# Design review: a helical minibinder for SlyA

The starting design is an 88-residue, three-helix minibinder that rests mainly its first and third helices against the transcriptional regulator SlyA from Legionellaceae.

Target sequence: MSYKSLVNNGLYNMNAFPMVLYETAATWRNLLDKRLKPLGLSQAKWRALLLLSMTKYPLTQIQLAKKLGIEAPTIVGLIDRLTKEGWVIRQDADYDRRVKVICLTEKATLTLDQIQNTAEELSKELLAPLSEAELEACIATLQKIKKTAEESYE

Starting design: SSPRDQRIDALEDGKADLKELVAVLLSSSDPRIRALGRELEGRLDAFVARMEAQLGDDVTAEDVERAREEIDAVVEEFTRRAREVIAQ

Here is the predicted structure of the unmutated complex.
């Protein structure tokens, strides 16, 4: 194998990896969205509800926007629609009554069981071709990349 | 939820899809792929401008379906073009 061939393979992998990662994540998200359509939730809405369910602390609107990767005008509209439809409410934070946090309602909590079950079923289907060792190695690799990326946000 | 709220959500989902792909392409070490990212960014800016021009107007279900089909086609086009550059 020539030196040029080794260098080209390295450049190919560096360029291919971000696209494969993006395509995998986008396809996974769209499959889940398709399965969740009967619940009457848009992709933006079920992603927000899922995120709120996974955090240990209630989030402010700004914190939620940052975690969803969306802009402030967009989160305002999304939270207003979620509130209008009975999925969330704004509450005073326990630590400071002047701070508003976004809390799930009982309606949302009941629906989140269905969302989480659907997500688990999809994960089982998509991960079925992997051995346990392959899955563990993949997770470890992605965690290293994620840590490097997070350290670059200074 | 209202039909208008559902249409707004669908358009915002499409915008987010385009923004994600732009970010991926612009982050590439390959200048040819970064050039695709800049081209797609221009397409996103045009899409956002059309959405903003339609604020305050009635957006029909047909408008949303057409916009979503357009977005999906653009994502597929640029994903394909990026893969072709990478395979060279």
């Amino acid at each position: 194998m020539s030196y040029k061939s080794l260098v080209n393979n390295g450049l190919y992998n560096m360029n291919a990896f971000p696209m494969v990662l993006y395509e995998t994540a986008a396809t996974w998200r769209n499959l889940l969205d398709k399965r969740l359509k009967p619940l009457g939730l848009s992709q933006a809405k079920w992603r927000a509800l899922l995120l709120l369910s996974m955090t240990k602390y209630p989030l402010t609107q700004i914190q939620l926007a940052k975690k969803l990767g969306i802009e402030a005008p967009t989160i305002v509209g999304l939270i207003d629609r979620l509130t209008k439809e009975g999925w969330v409410i704004r509450q005073d934070a326990d630590y400071d009554r002047r701070v508003k946090v976004i809390c799930l309602t009982e309606k949302a909590t009941l629906t989140l069981d269905q969302i989480q079950n659907t997500a688990e079923e999809l994960s089982k289907e998509l991960l079925a071709p992997l051995s346990e060792a392959e899955l563990e190695a993949c997770i470890a690799t992605l965690q290293k990349i994620k840590k490097t990326a997070e350290e670059s946000y200074e | 939820s209202s039909p208008r709220d559902q249409r707004i959500d669908a358009l915002e989902d499409g915008k987010a899809d385009l923004k994600e792909l732009v970010a991926v392409l612009l982050s590439s070490s390959d200048p040819r792929i970064r050039a695709l990212g800049r081209e797609l960014e221009g397409r996103l800016d045009a899409f956002v401008a059309r959405m903003e021009a339609q604020l305050g107007d009635d957006v029909t279900a047909e408008d949303v379906e057409r916009a979503r089909e357009e977005i999906d086609a653009v994502v597929e086009e640029f994903t394909r073009r990026a893969r072709e550059v990478i395979a060279q």

Nothing here has been assayed; all structures and effects on binding are a model's predictions.

Early in helix 1, binder D5 forms a salt bridge with target K84, binder D9 pairs with target K45 and R81, and binder D13 hydrogen bonds to the backbone of target A44. Further along, binder D17 and E20 pair with target R29, while binder L21 and V24 cover a hydrophobic patch made of target P18, M19 and Y22. From helix 3, binder T79, A82 and I86 also meet target M19, and binder R83 pairs with target E23.

## L to V at position 21

This change probably leaves the binder holding the target less tightly, according to the prediction. Binder L21 lies against target M19 and Y22, whereas the valine design cannot be placed reliably. Valine is shorter and less suited to a helix, either of which could matter. The starting design remains the running best.

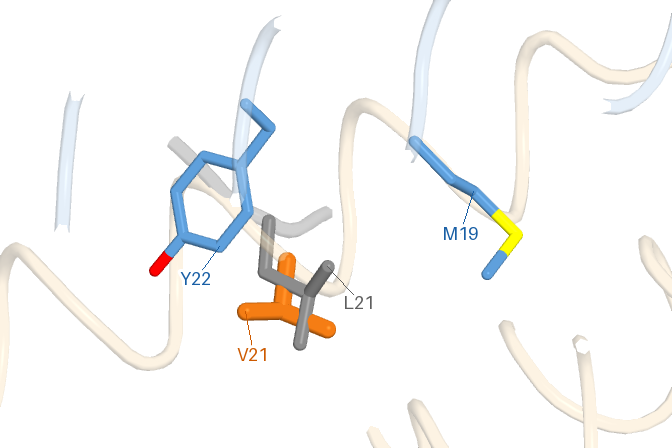
L to V at position 21, with the old side chain in gray, the new one in orange and target M19 and Y22 in blue. Dashes in these pictures mark polar contacts in a single prediction; the text counts only contacts that most of the models share.

## V to F at position 24

Per the modelling, this change appears to boost binding. Phenylalanine meets target P18, M19 and Y22 just as valine does, but its broad ring presumably covers them more fully. Binder L21 loses touch with target M19, and hydrogen bonds from binder D9 to target S42 and binder S28 to target N15 drop out. The design becomes the running best.

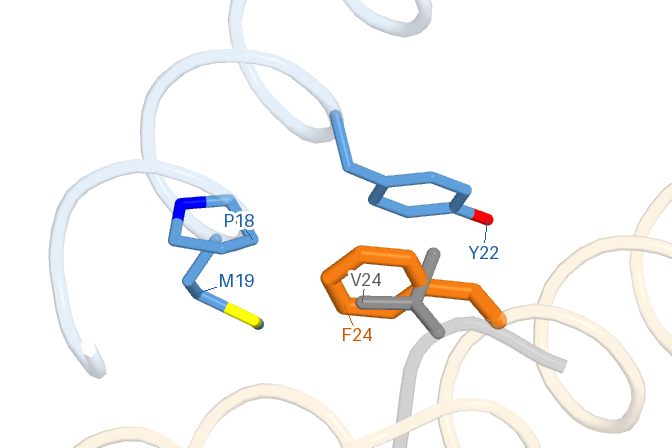
V to F at position 24, beside target P18, M19 and Y22.

## A to E at position 49

With this change, predicted affinity roughly matches the running best. Position 49 is on helix 2, where neither side chain keeps contact with the target, so the new charge has no evident partner there. Alanine stays.

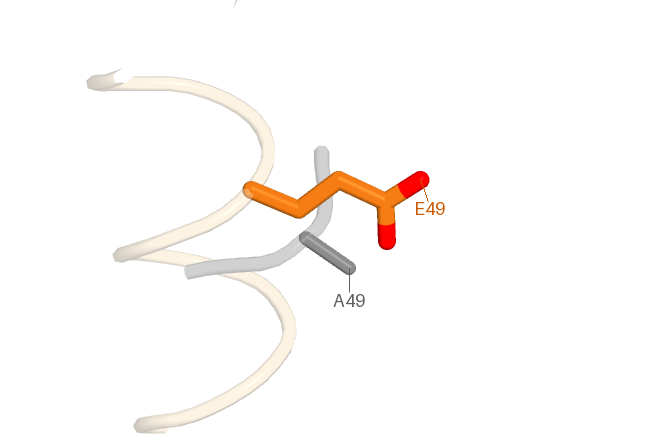
A to E at position 49, with no target residue near enough to draw.

## T to I at position 79 and I to V at position 86

This design's modelled engagement with the target likely remains steady. On helix 3, binder I79 still touches target E23, and binder V86 still touches target Y12, N15 and A16, but both positions let go of target M19. That loss seems tolerable in this combination. Neither change is kept.

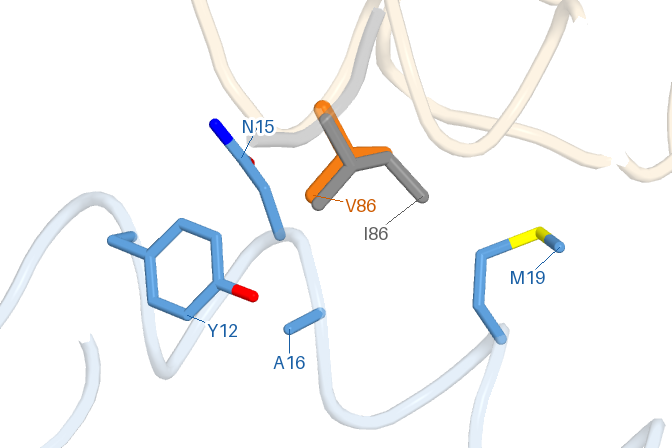
I to V at position 86, beside target Y12, N15, A16 and M19.

## E to D at position 12 and V to I at position 85

Together, these changes probably tighten predicted binding. On helix 1, binder E12 only grazes target T74 and R81, while the shorter aspartate makes a salt bridge with that arginine. Binder position 85, on helix 3, has no lasting target contact either way, though nearby binder R83 now leans on target M19. The salt bridge is a plausible cause, but neither change is tested alone. Both enter the running best.

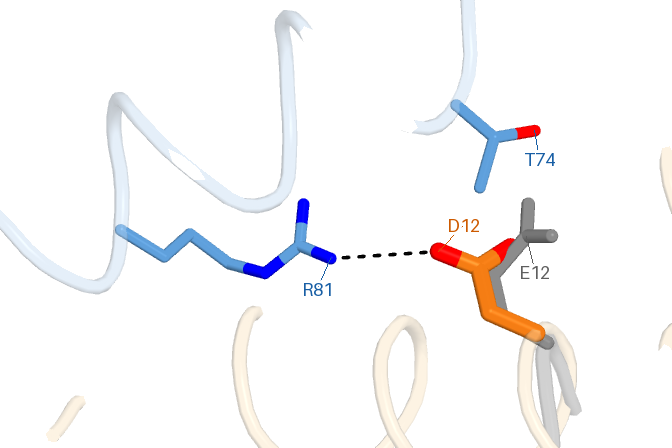
E to D at position 12, beside target T74 and R81.

## T to R at position 79

As computed, this change appears to strengthen binding. In the running best, binder T79 touches only target M19. Arginine extends across target M19, Y22 and E23 and forms a salt bridge with the glutamate. A long chain with a positive tip seems well suited to a hydrophobic patch with an acidic rim. Binder K15 also gains a salt bridge with target E71. R79 is carried forward.

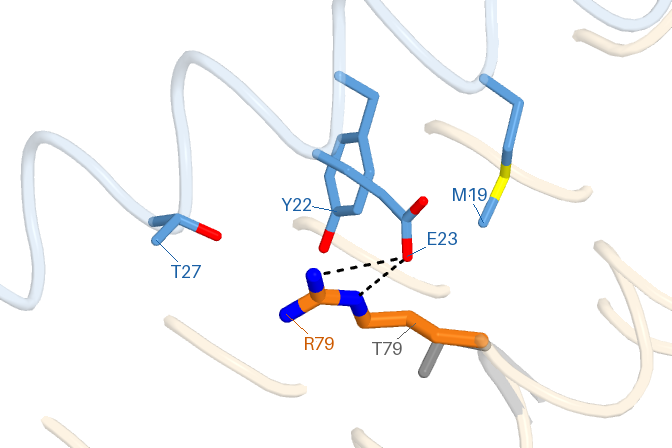
T to R at position 79, beside target M19, Y22, E23 and T27.

## R to Y at position 79

With tyrosine here, predicted affinity decreases relative to the running best. The ring still lies against target M19, Y22 and E23 but cannot make the salt bridge, suggesting that charge matters beyond coverage. Binder K15 also parts from target E71, and binder R83 from target M19. Arginine stays.

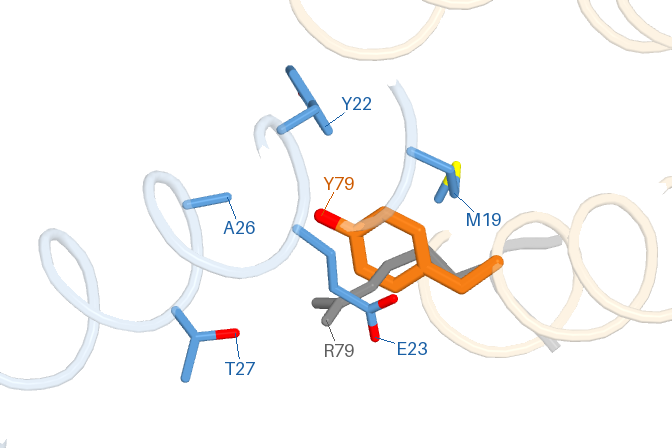
R to Y at position 79, beside target M19, Y22, E23, A26 and T27.

## D to T at position 9 and D to E at position 13

This design's predicted engagement with the target likely fades sharply. In the running best, binder D9 pairs with target K45 and R81, and binder D13 hydrogen bonds to the backbone of target Q43 and A44. Threonine removes a charge, and glutamate may overshoot the backbone site. The design has no dependable placement, so these are inferences from the old contacts. Both changes are dropped.

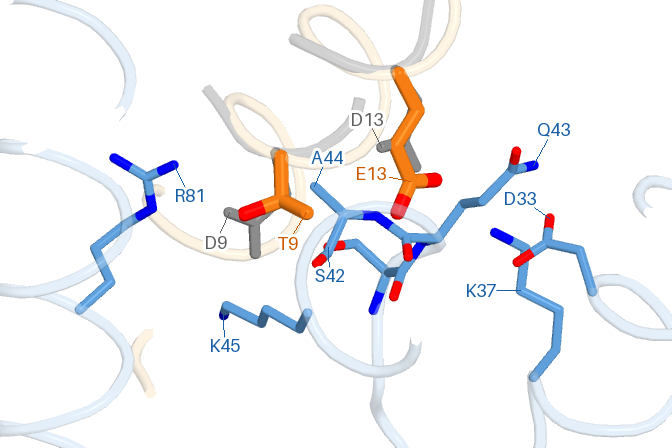
D to T at position 9 and D to E at position 13, laid onto the earlier design's pose near target S42, Q43, A44, K45 and R81.

## F to Y at position 24 and A to T at position 82

The modelled binder probably holds the target less tightly with this pair. Binder Y24 retains target P18, M19 and Y22, and binder T82 on helix 3 retains target M19. Elsewhere, binder K15 loses target E71 and binder R83 loses target M19. Each change brings a hydroxyl to a largely nonpolar surface, where burial may be costly, but their effects cannot be separated. Neither is kept.

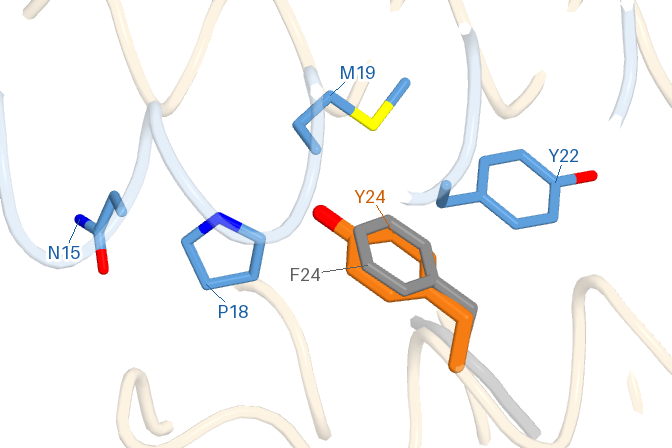
F to Y at position 24, beside target N15, P18, M19 and Y22.

## Q to L at position 54 and I to V at position 71

Per the prediction, these changes appear to improve binding. Binder positions 54, on helix 2, and 71, on helix 3, make no sustained target contact before or after, so the contacts do not explain the result. Both changes join the running best.

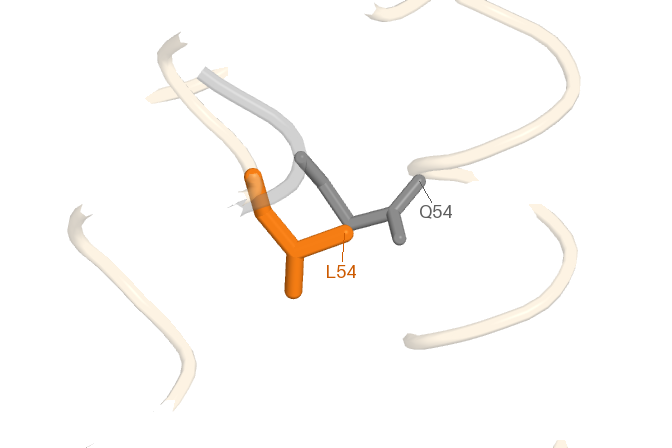
Q to L at position 54, with no target residue within drawing range.

## D to E at position 13 and Q to L at position 88

For this design, computed affinity falls far below the running best. Binder D13 bonds to the backbone of target Q43 and A44, while the terminal binder Q88 merely brushes target N8. After the changes, the binder's position is uncertain. Both designs containing E13 fare very poorly, which points to a need for aspartate's shorter reach, although each carries another change. Both changes are discarded.

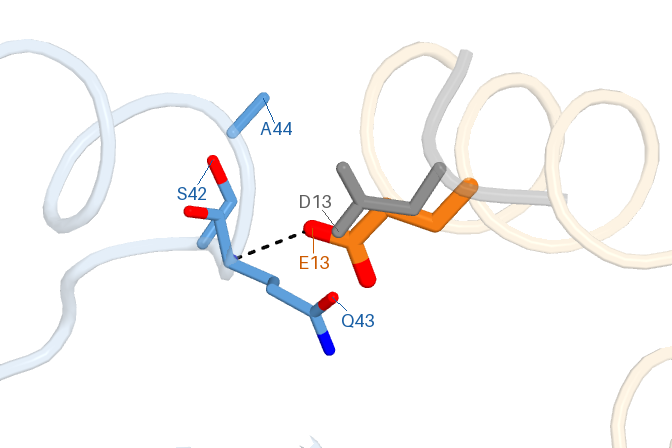
D to E at position 13, beside target S42, Q43 and A44.

## E to T at position 20 and L to E at position 54

Engagement with the target is expected to weaken greatly in this design. Binder E20 rests on target Y22 and pairs with target R29; the short, neutral threonine loses the salt bridge and scarcely reaches the ring. The pairing of binder K15 with target E71 also goes. Binder position 54 stays off the interface, but an indirect effect there cannot be excluded. The running best is unchanged.

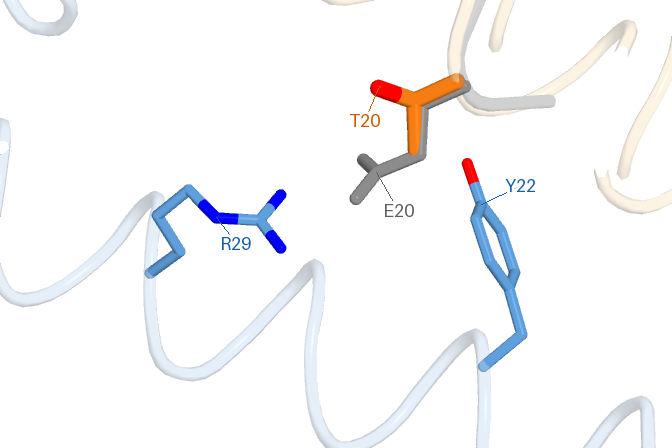
E to T at position 20, beside target Y22 and R29.

## D to G at position 57 and R to G at position 79

These changes probably leave predicted binding much looser. Binder R79 lies on target M19 and pairs with target E23, while glycine hardly reaches either. Binder position 57 sits in a loop with no stable target contact. Binder S1 gains a hydrogen bond to target E85, and binder D9 settles against target R81, but the missing arginine and added backbone flexibility may outweigh this. Neither glycine is kept.

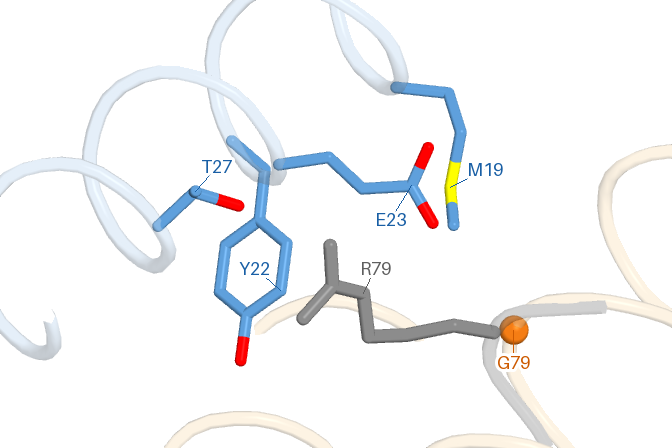
R to G at position 79, beside target M19, Y22, E23 and T27.

## F to L at position 24

As modelled, this change appears to compromise binding. Leucine still contacts target P18, M19 and Y22, and binder D12 gains contact with target T74. With the same partners at the patch, the likely difference is fit, since a branched side chain offers less flat surface than a ring. Phenylalanine stays.

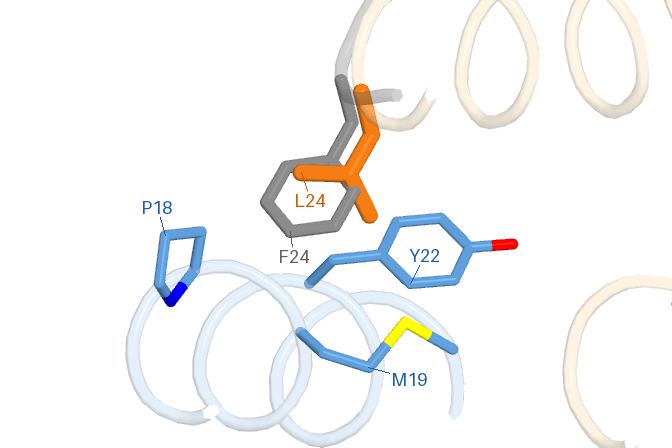
F to L at position 24, beside target P18, M19 and Y22.

## A to W at position 82

With tryptophan here, predicted affinity drops steeply relative to the running best. Binder A82 touches only target M19, whereas W82 also spreads onto target P18 and Y22. Binder F24 and R79 both lose target M19, and binder F24 now meets target L21. The large ring seems to gain its contacts by crowding out well-placed neighbours. Alanine stays.

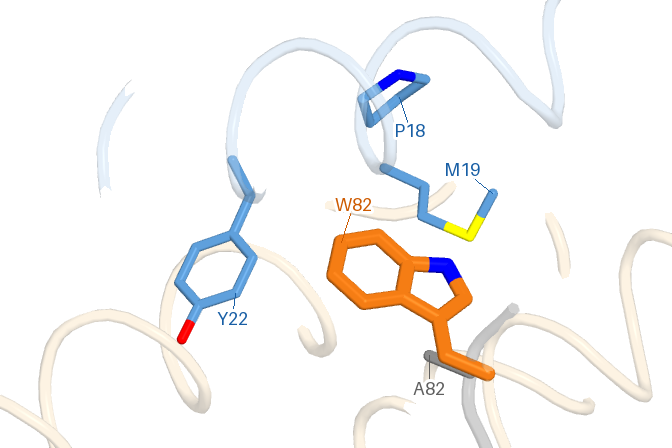
A to W at position 82, beside target P18, M19 and Y22.

## F to A at position 24

This design's computed engagement with the target likely fades by a wide margin. Alanine keeps target Y22 but gives up P18 and M19, and binder R79 and R83 also leave that methionine. New contacts from binder L25 to target M19 and binder S29 to target N15 apparently cannot replace the ring. The change is dropped.

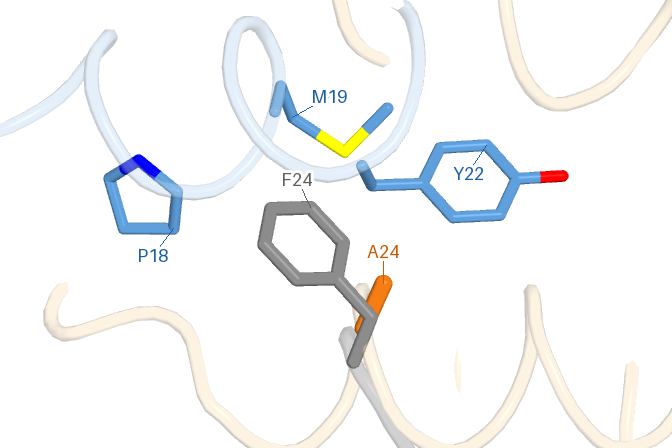
F to A at position 24, beside target P18, M19 and Y22.

## D to A at position 30 and R to S at position 79

This pair probably loosens predicted binding. Binder position 30, in a loop, only skims target N15 with either residue. Binder S79 loses the salt bridge to target E23 and most of its contact with target M19, which is the likelier cause, though it is not isolated. A backbone hydrogen bond appears between binder L21 and target Y22. Neither change is kept.

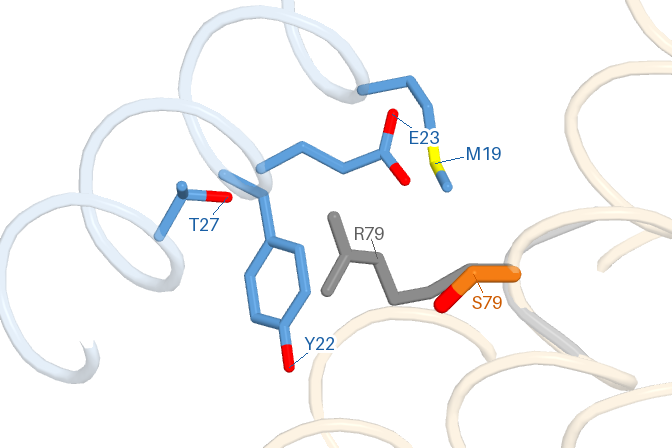
R to S at position 79, beside target M19, Y22, E23 and T27.

## The overall best design

The best design combines E to D at position 12, V to F at position 24, Q to L at position 54, I to V at position 71, T to R at position 79 and V to I at position 85. It is predicted to bind far better than the start, and its interface is modelled with confidence.

Final design: SSPRDQRIDALDDGKADLKELVAFLLSSSDPRIRALGRELEGRLDAFVARMEALLGDDVTAEDVERAREEVDAVVEEFRRRAREIIAQ

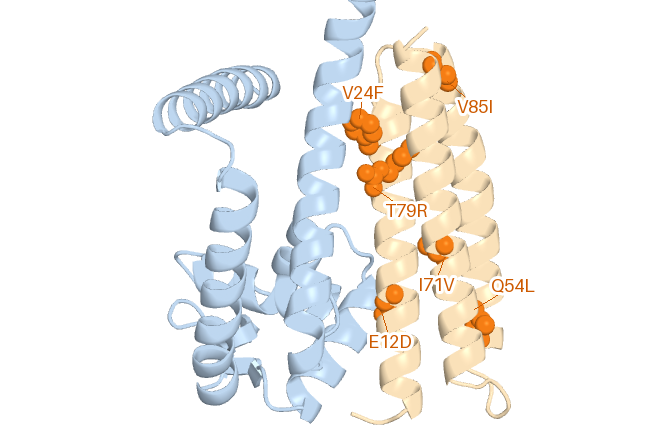
The whole final complex, with the target in pale blue, the binder in pale orange and side chains that differ from the start as orange spheres.

## What SlyA wants from a binder

At the hydrophobic patch of target P18, M19 and Y22, the predictions favor phenylalanine at binder position 24 over valine, leucine or alanine. Around it they favor leucine at 21 and a small residue such as alanine at 82, with binder I86 covering the edge. At binder position 79 they favor arginine, which, like binder R83, lies on target M19 while pairing with target E23.

Along helix 1, the favored designs are acidic: binder D9 and D12 face target R81, binder D13 meets the backbone of target Q43 and A44, and binder E20 pairs with target R29. These preferences rest on paired changes and are less certain, as is the unexplained benefit of binder L54 with V71.

The predictions argue against shrinking binder position 21 or 24, crowding 82, or removing the positive charge at 79. More tentatively, they disfavor neutralizing 9 or 20, lengthening 13, and adding hydroxyls at 24 and 82 together.